Sequence changes in a minibinder against a haloacid dehalogenase

The target was a haloacid dehalogenase from Desulfobacterales.

Target sequence: MIDPAVLAFDIDGVIADTMHLFLDILADHYDVHTVRYEDITCYQLDQCLDLDEETLEGAIARILEGRYRAELKPYPGSGEVLRRIAETTGRVLMVTARPDPGPIADWMDRLLDGQHHRAQIVATGSFEAKTDVLLQNGVRWFVEDRLDTCHLLKAAGITPVVFSQPWNRESHDYVQVASWPELERRIDYP

Starting minibinder sequence: MIDELKKRYEELKASGEGIEELKELRDRLNRIMESADLKDPDEYAEYDAAVYVFWLTIVEIRRLEQ

All structures and all effects of sequence changes described here were computed, not measured.

The first step made Phe54Tyr + Arg62Met in the binder's third helix, and the pair was predicted to weaken binding greatly. In the starting design, Phe54 only grazed the target's Glu57. Binder Arg62 lay against the target's Ala61 and formed a salt bridge with its Glu65, although it also sat near the like charges of the target's own Arg62 and Arg67. Methionine cannot form that bridge, and tyrosine adds a hydroxyl that needs room and a polar partner. The variant could not be placed reliably on the target, so the cause remained open.

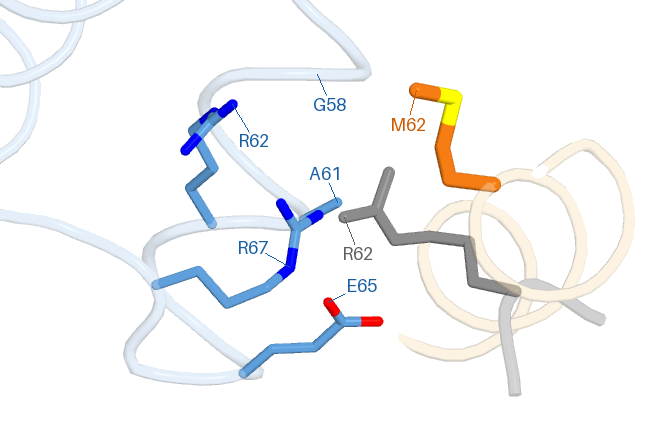
Arg62Met is shown near target Ala61, Arg62, Glu65 and Arg67, with the old side chain in gray, the new one in orange and the target's residues in blue. In every panel, a dashed line is a polar contact in that particular model; only those that persist from model to model count as bonds in the text.

Next, again from the starting design, Asp48Gln + Tyr52Asn was predicted to be strongly deleterious. Binder Asp48 had formed a salt bridge with target Arg146 and a hydrogen bond to the backbone of target Phe127, while the ring of Tyr52 rested on the target loop residues Pro99 and Gly125. Glutamine lacks the charge for that bridge, and asparagine covers much less surface than tyrosine. Either loss could have mattered, and no dependable model of the complex emerged to separate them.

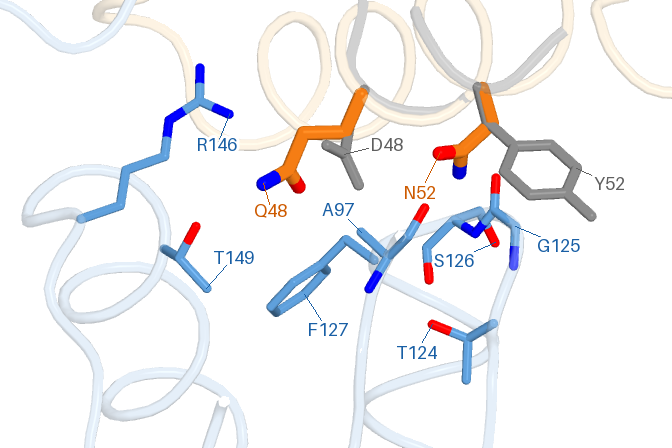
Asp48Gln and Tyr52Asn are overlaid on the earlier design's pose, near target Ala97, Gly125, Phe127 and Arg146.

Ala49Ser + Trp55Phe underperformed the starting design in silico by a wide margin. Binder Trp55 had spread its large ring across Glu57, Ile60 and Leu64 on a target helix, whereas Ala49 just brushed the target's Gly125 and Ser126. Phenylalanine may have fitted that helical surface poorly, or serine's hydroxyl may have been awkward so close to the target. With the variant's binding position uncertain, both explanations were conjecture.

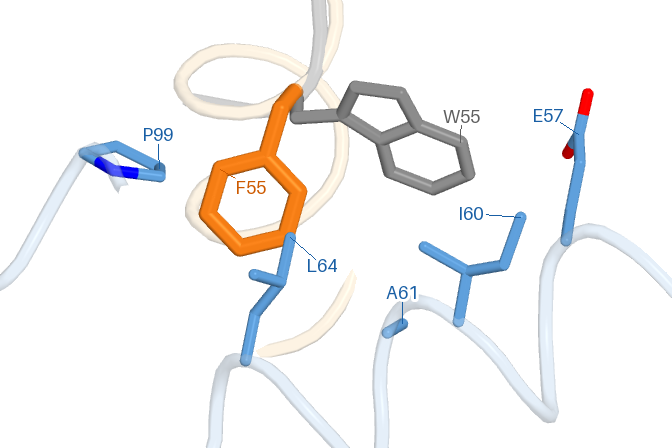
Trp55Phe is laid onto the earlier design's pose among target Glu57, Ile60, Ala61, Leu64 and Pro99.

The fourth step, Tyr44Leu + Ala49Glu, was expected to reduce affinity sharply. Binder Tyr44 had leaned on the target's Asp148 and Leu152 and made a hydrogen bond to its Thr149. Leucine keeps a hydrophobic surface but gives up that bond, and glutamate puts a long, charged side chain where there had been only a methyl group. Crowding at binder position 49 was plausible, though there was no trustworthy bound structure to check it against.

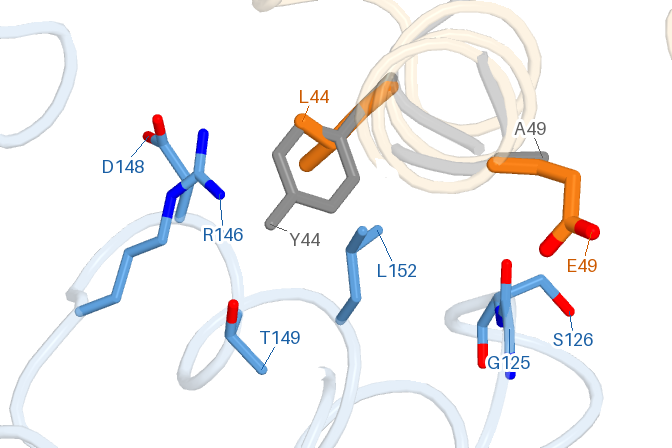
Tyr44Leu and Ala49Glu are superimposed on the earlier design's pose, with target Gly125, Ser126, Asp148, Thr149 and Leu152.

With Leu38His + Tyr44His, the design was predicted to bind worse than the start. Leu38, in the binder loop before the third helix, had made only glancing contact with the target's Gln44 and Asp148. Histidine is more polar than leucine and smaller than tyrosine, so at position 44 it may have been a poorer partner for the target's hydrophobic Leu152. Where the histidines would sit could not be predicted with confidence.

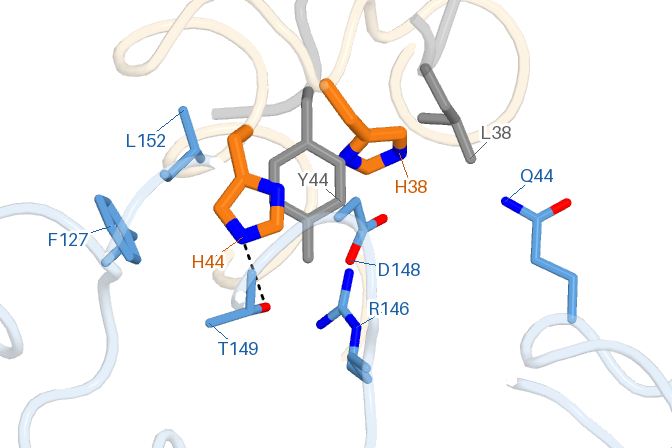
Leu38His and Tyr44His appear with target Gln44, Asp148, Thr149 and Leu152.

Leu38Phe + Tyr44Ile put hydrophobic residues at the same positions and was predicted to be highly deleterious. Isoleucine cannot reproduce the tyrosine's hydrogen bond to target Thr149, and it branches close to the backbone, giving it a very different shape. Phenylalanine added bulk to the binder loop. The variant had no well-defined placement, and neither change could be blamed alone.

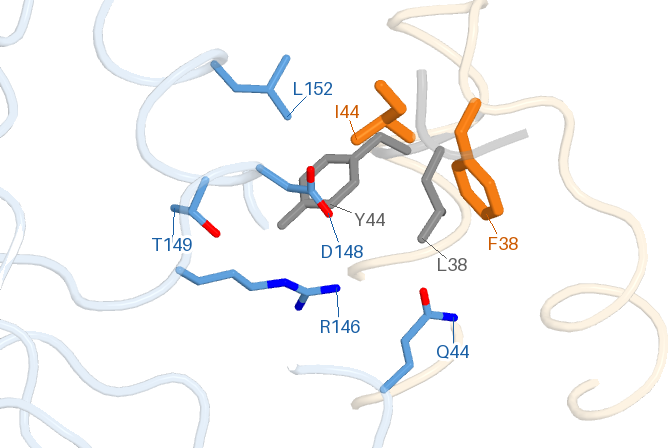
Leu38Phe and Tyr44Ile are laid onto the earlier design's pose beside target Gln44, Arg146, Asp148, Thr149 and Leu152.

The seventh step combined Tyr44Leu + Tyr47Asn, which was predicted to weaken binding severely. Binder Tyr47 had both rested against the target's Gln44 and hydrogen-bonded to it, and asparagine may be too short to do the same. Removing two aromatic rings from one face of the helix perhaps cost too much contact at once, although the resulting complex was too uncertain to confirm this. The starting design remained the running best.

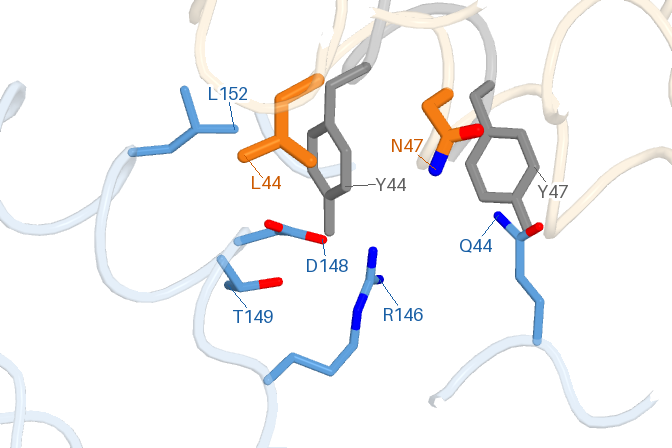
Tyr44Leu and Tyr47Asn are shown with target Gln44, Arg146, Asp148, Thr149 and Leu152.

Trp55Met + Arg62Val was predicted to be roughly neutral. Binder Met55 kept the tryptophan's contact with target Leu64 and reached target Pro99, but left Glu57 and Ile60 on the target helix. Val62 still touched target Ala61, shedding both the salt bridge and the nearby like-charge repulsion. Meanwhile, in the binder's second helix, Arg26 gained a salt bridge and Asn30 a hydrogen bond to target Glu57.

These gains and losses may have cancelled out. Neither binder Trp55 nor binder Arg62 appeared indispensable, which argued against attributing the first and third steps simply to their removal. The pair was not carried forward.

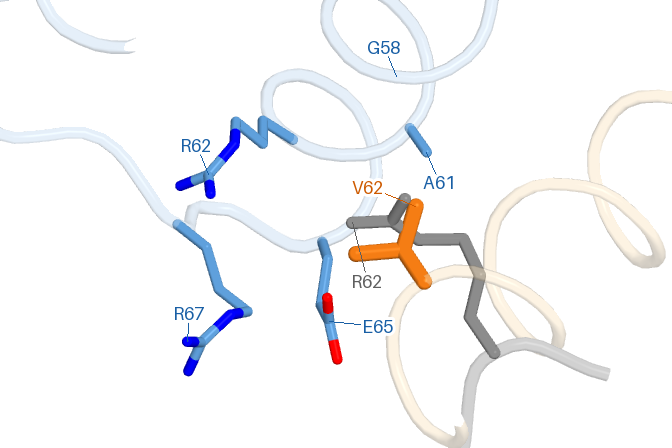
Arg62Val is shown beside target Gly58, Ala61, Arg62, Glu65 and Arg67.

In the ninth step, Val51Gln + Leu56Ala outperformed the starting design in silico. Binder Val51 had made no consistent contact, while the longer, polar glutamine reached target Arg146 with a hydrogen bond. Ala56 touched target Pro99 just as leucine had, and binder Tyr52 gained contact with target Ala97. A smaller residue at position 56 may have let the helix settle against that loop, but its contribution could not be separated from the new hydrogen bond. Both changes entered the running best.

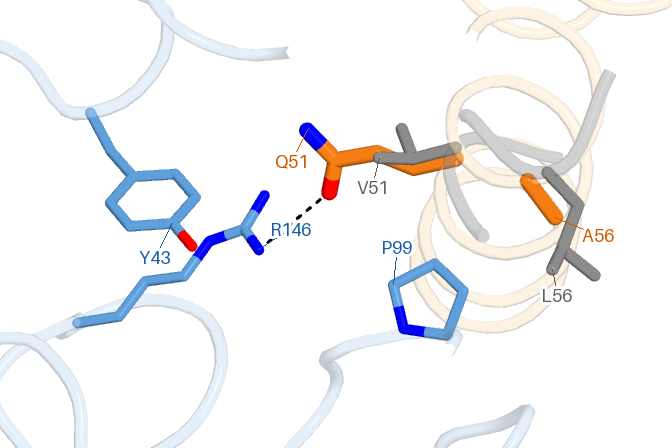
Val51Gln and Leu56Ala appear with target Tyr43, Pro99 and Arg146.

On this new background, Tyr44Val + Ala49Tyr was predicted to bind far worse. In the running best, binder Tyr44 hydrogen-bonded to target Arg146 and lay against that residue, Asp148 and Leu152, while Ala49 sat against target Ser126. Valine probably had too little reach for the first site, and tyrosine may have been too bulky for the second. No reliable arrangement of the two proteins was found, and both changes were dropped.

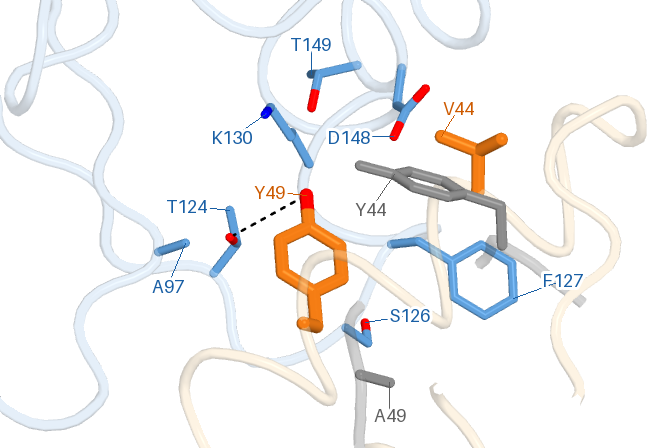
Tyr44Val and Ala49Tyr are shown among target Ala97, Ser126, Phe127, Asp148 and Thr149.

The single change Ala45Ile was expected to enhance affinity greatly. Binder Ala45 had touched only the target's Phe127, whereas isoleucine contacted both Phe127 and Leu152. A larger nonpolar side chain spanning these hydrophobic residues would shield more of their surface from water. That apparently outweighed the loss of the hydrogen bond from binder Asp48 to the backbone of target Phe127. Here the credit belonged to one change, and Ile45 joined Gln51 and Ala56 in the running best.

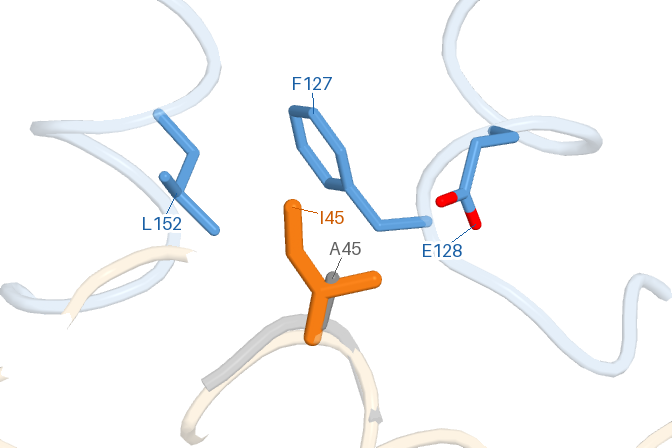
Ala45Ile is shown next to target Phe127, Glu128 and Leu152.

The twelfth step, Asn30Arg + Tyr44Leu, was predicted to strengthen binding. Binder Asn30 had no steady partner in the running best, but arginine reached from the second helix to form salt bridges with the target's Glu53 and Glu57. Leu44 preserved the contacts with target Asp148 and Leu152 while giving up the tyrosine's hydrogen bonds to target Arg146 and Thr149. Elsewhere, binder Lys39 gained a salt bridge to target Glu170, binder Ile58 lost contact with target Glu57, and binder Glu34 came near the like charges of target Asp46 and Glu53.

Tyr44Leu had appeared in two variants predicted to be much weaker, so its partner changes or the background evidently mattered. Perhaps Ile45 now supported that end of the interface, or Arg30 more than paid for the lost hydrogen bonds. Both changes were kept.

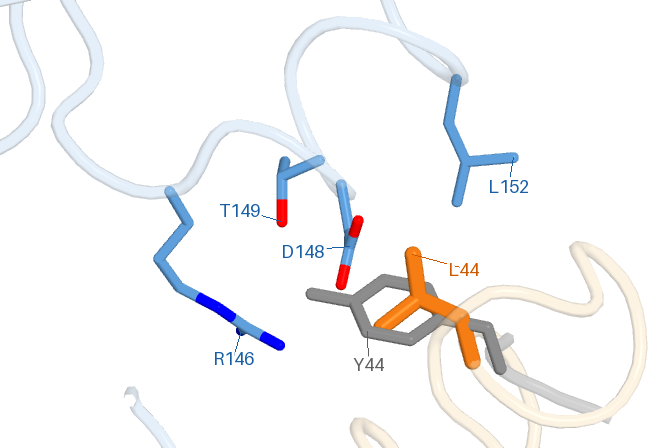
Tyr44Leu appears beside target Arg146, Asp148, Thr149 and Leu152.

Leu38Phe + Tyr52Asn performed about the same as the running best in silico. Binder Phe38 met target Gln44 much as leucine had. Tyr52 had covered the target's Ala97, Pro99, Thr124 and Gly125, while asparagine kept the Gly125 contact and made a hydrogen bond to the Ala97 backbone. That bond may have offset the smaller surface and the loss of the bridge between binder Lys39 and target Glu170. The result cast some suspicion on Asp48Gln and Tyr44Ile, the earlier partners of these changes, although the background had since changed. Neither change was retained.

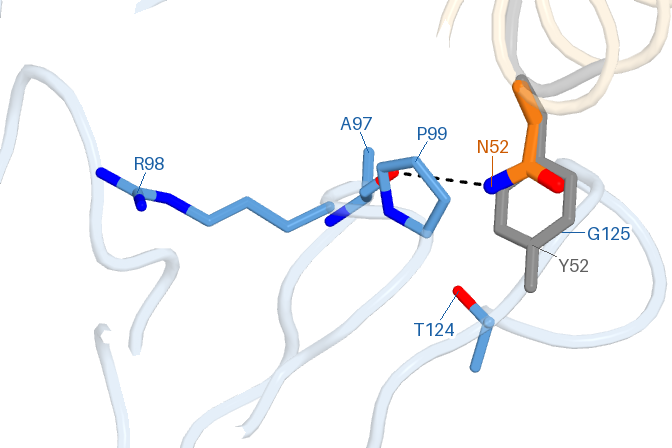
Tyr52Asn is shown with target Ala97, Arg98, Pro99, Thr124 and Gly125.

Ala56Tyr, made alone, was predicted to be strongly deleterious. The tyrosine kept alanine's contact with target Pro99 and even added a hydrogen bond to its backbone. Farther away, however, binder Tyr47 lost contact with target Tyr43, and binder Lys39 lost its bridge to target Glu170. Binder Glu34 also moved away from the like charge of target Asp46. These distant shifts suggested that the large ring had nudged the binder out of position, a cost that a local hydrogen bond need not repay. Alanine stayed.

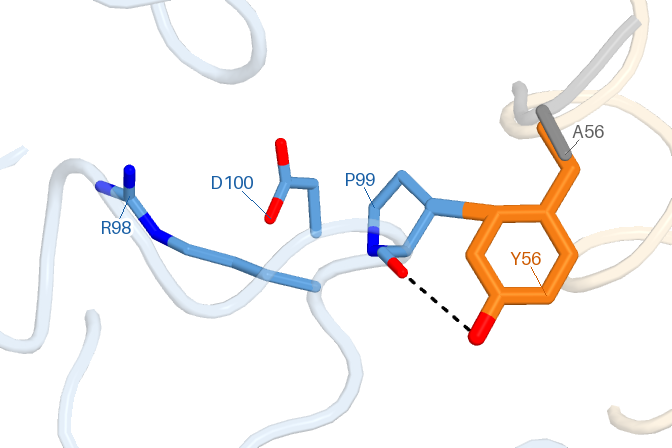
Ala56Tyr is shown alongside target Arg98, Pro99 and Asp100.

For Tyr47His, the predicted effect was about neutral. Binder Tyr47 had rested on the target's Tyr43 and Gln44, whereas histidine only skimmed target Gln44 and Arg146. Binder Gln51 also lost its hydrogen bond and contact with target Tyr43. The contacts did not explain why these losses cost so little, and the running best kept its tyrosine.

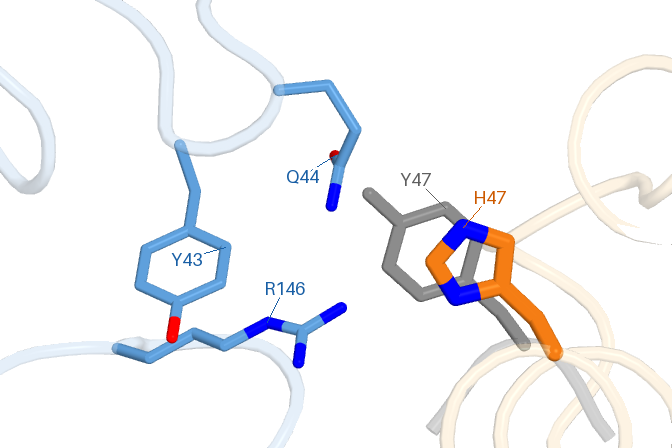
Tyr47His appears with target Tyr43, Gln44 and Arg146.

The sixteenth step, Ile45Thr + Val59Trp, was expected to reduce affinity substantially. Threonine, smaller and more polar than isoleucine, lost contact with target Phe127 and scarcely reached target Leu152. Binder Val59 had touched the target's Leu64 and Glu65, but the much larger tryptophan met only Glu65, and binder Tyr52 lost its contact with target Ala97. Given the effect of Ala45Ile, weaker hydrophobic contact at position 45 was a likely contributor, though Trp59 may have shared the blame.

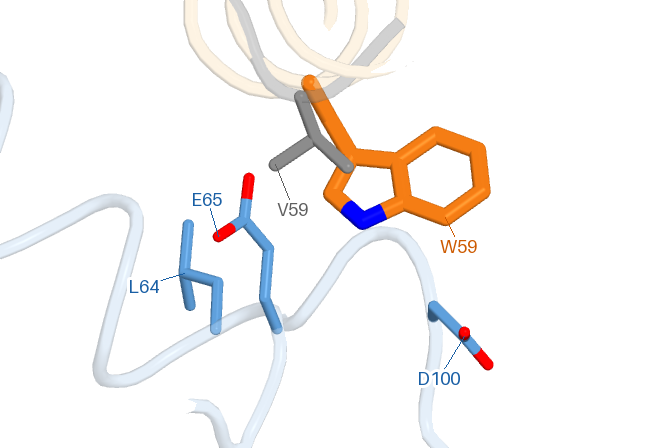
Val59Trp is shown near target Leu64, Glu65 and Asp100.

The best design overall was the one from the twelfth step. It carried Asn30Arg + Tyr44Leu + Ala45Ile + Val51Gln + Leu56Ala, had a confidently modelled interface, and was predicted to bind far better than the start.

Final sequence: MIDELKKRYEELKASGEGIEELKELRDRLRRIMESADLKDPDELIEYDAAQYVFWATIVEIRRLEQ

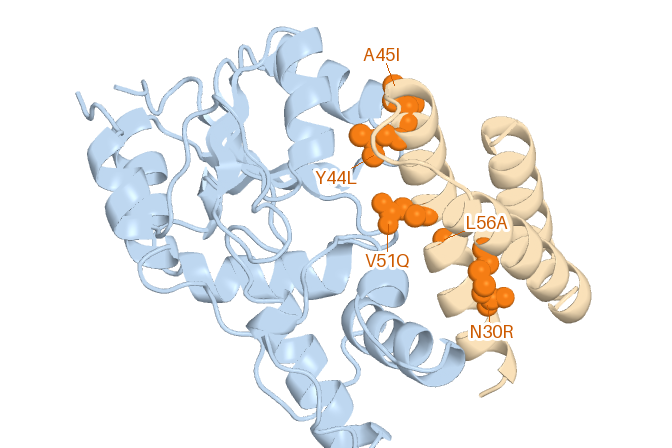
The whole final complex is shown with the target in pale blue, the binder in pale orange and the side chains that differ from the start as orange spheres.

For this target, the predictions favored an interface carried mainly by the binder's third helix. The clearest preference was for a substantial hydrophobic residue at position 45, where isoleucine spanned target Phe127 and Leu152, with Leu44 acceptable beside it in the final setting. Farther along, the best design placed Tyr52 over target Ala97, Pro99 and Gly125, Trp55 and a compact Val59 against target Leu64, and a small Ala56 against target Pro99. Binder positions 38, 47, 52, 55 and 62 each allowed an alternative in at least one setting.

The favored polar residues were Asp48 opposite target Arg146, Gln51 within hydrogen-bonding reach of target Tyr43 or Arg146, and Arg30 facing target Glu53 and Glu57, although none was tested alone. The predictions argued most directly against a bulky tyrosine at binder position 56. More tentatively, because the evidence came from paired changes, they discouraged enlarging Ala49 or Val59, removing the charge of Asp48, and putting a small polar residue in place of Ile45.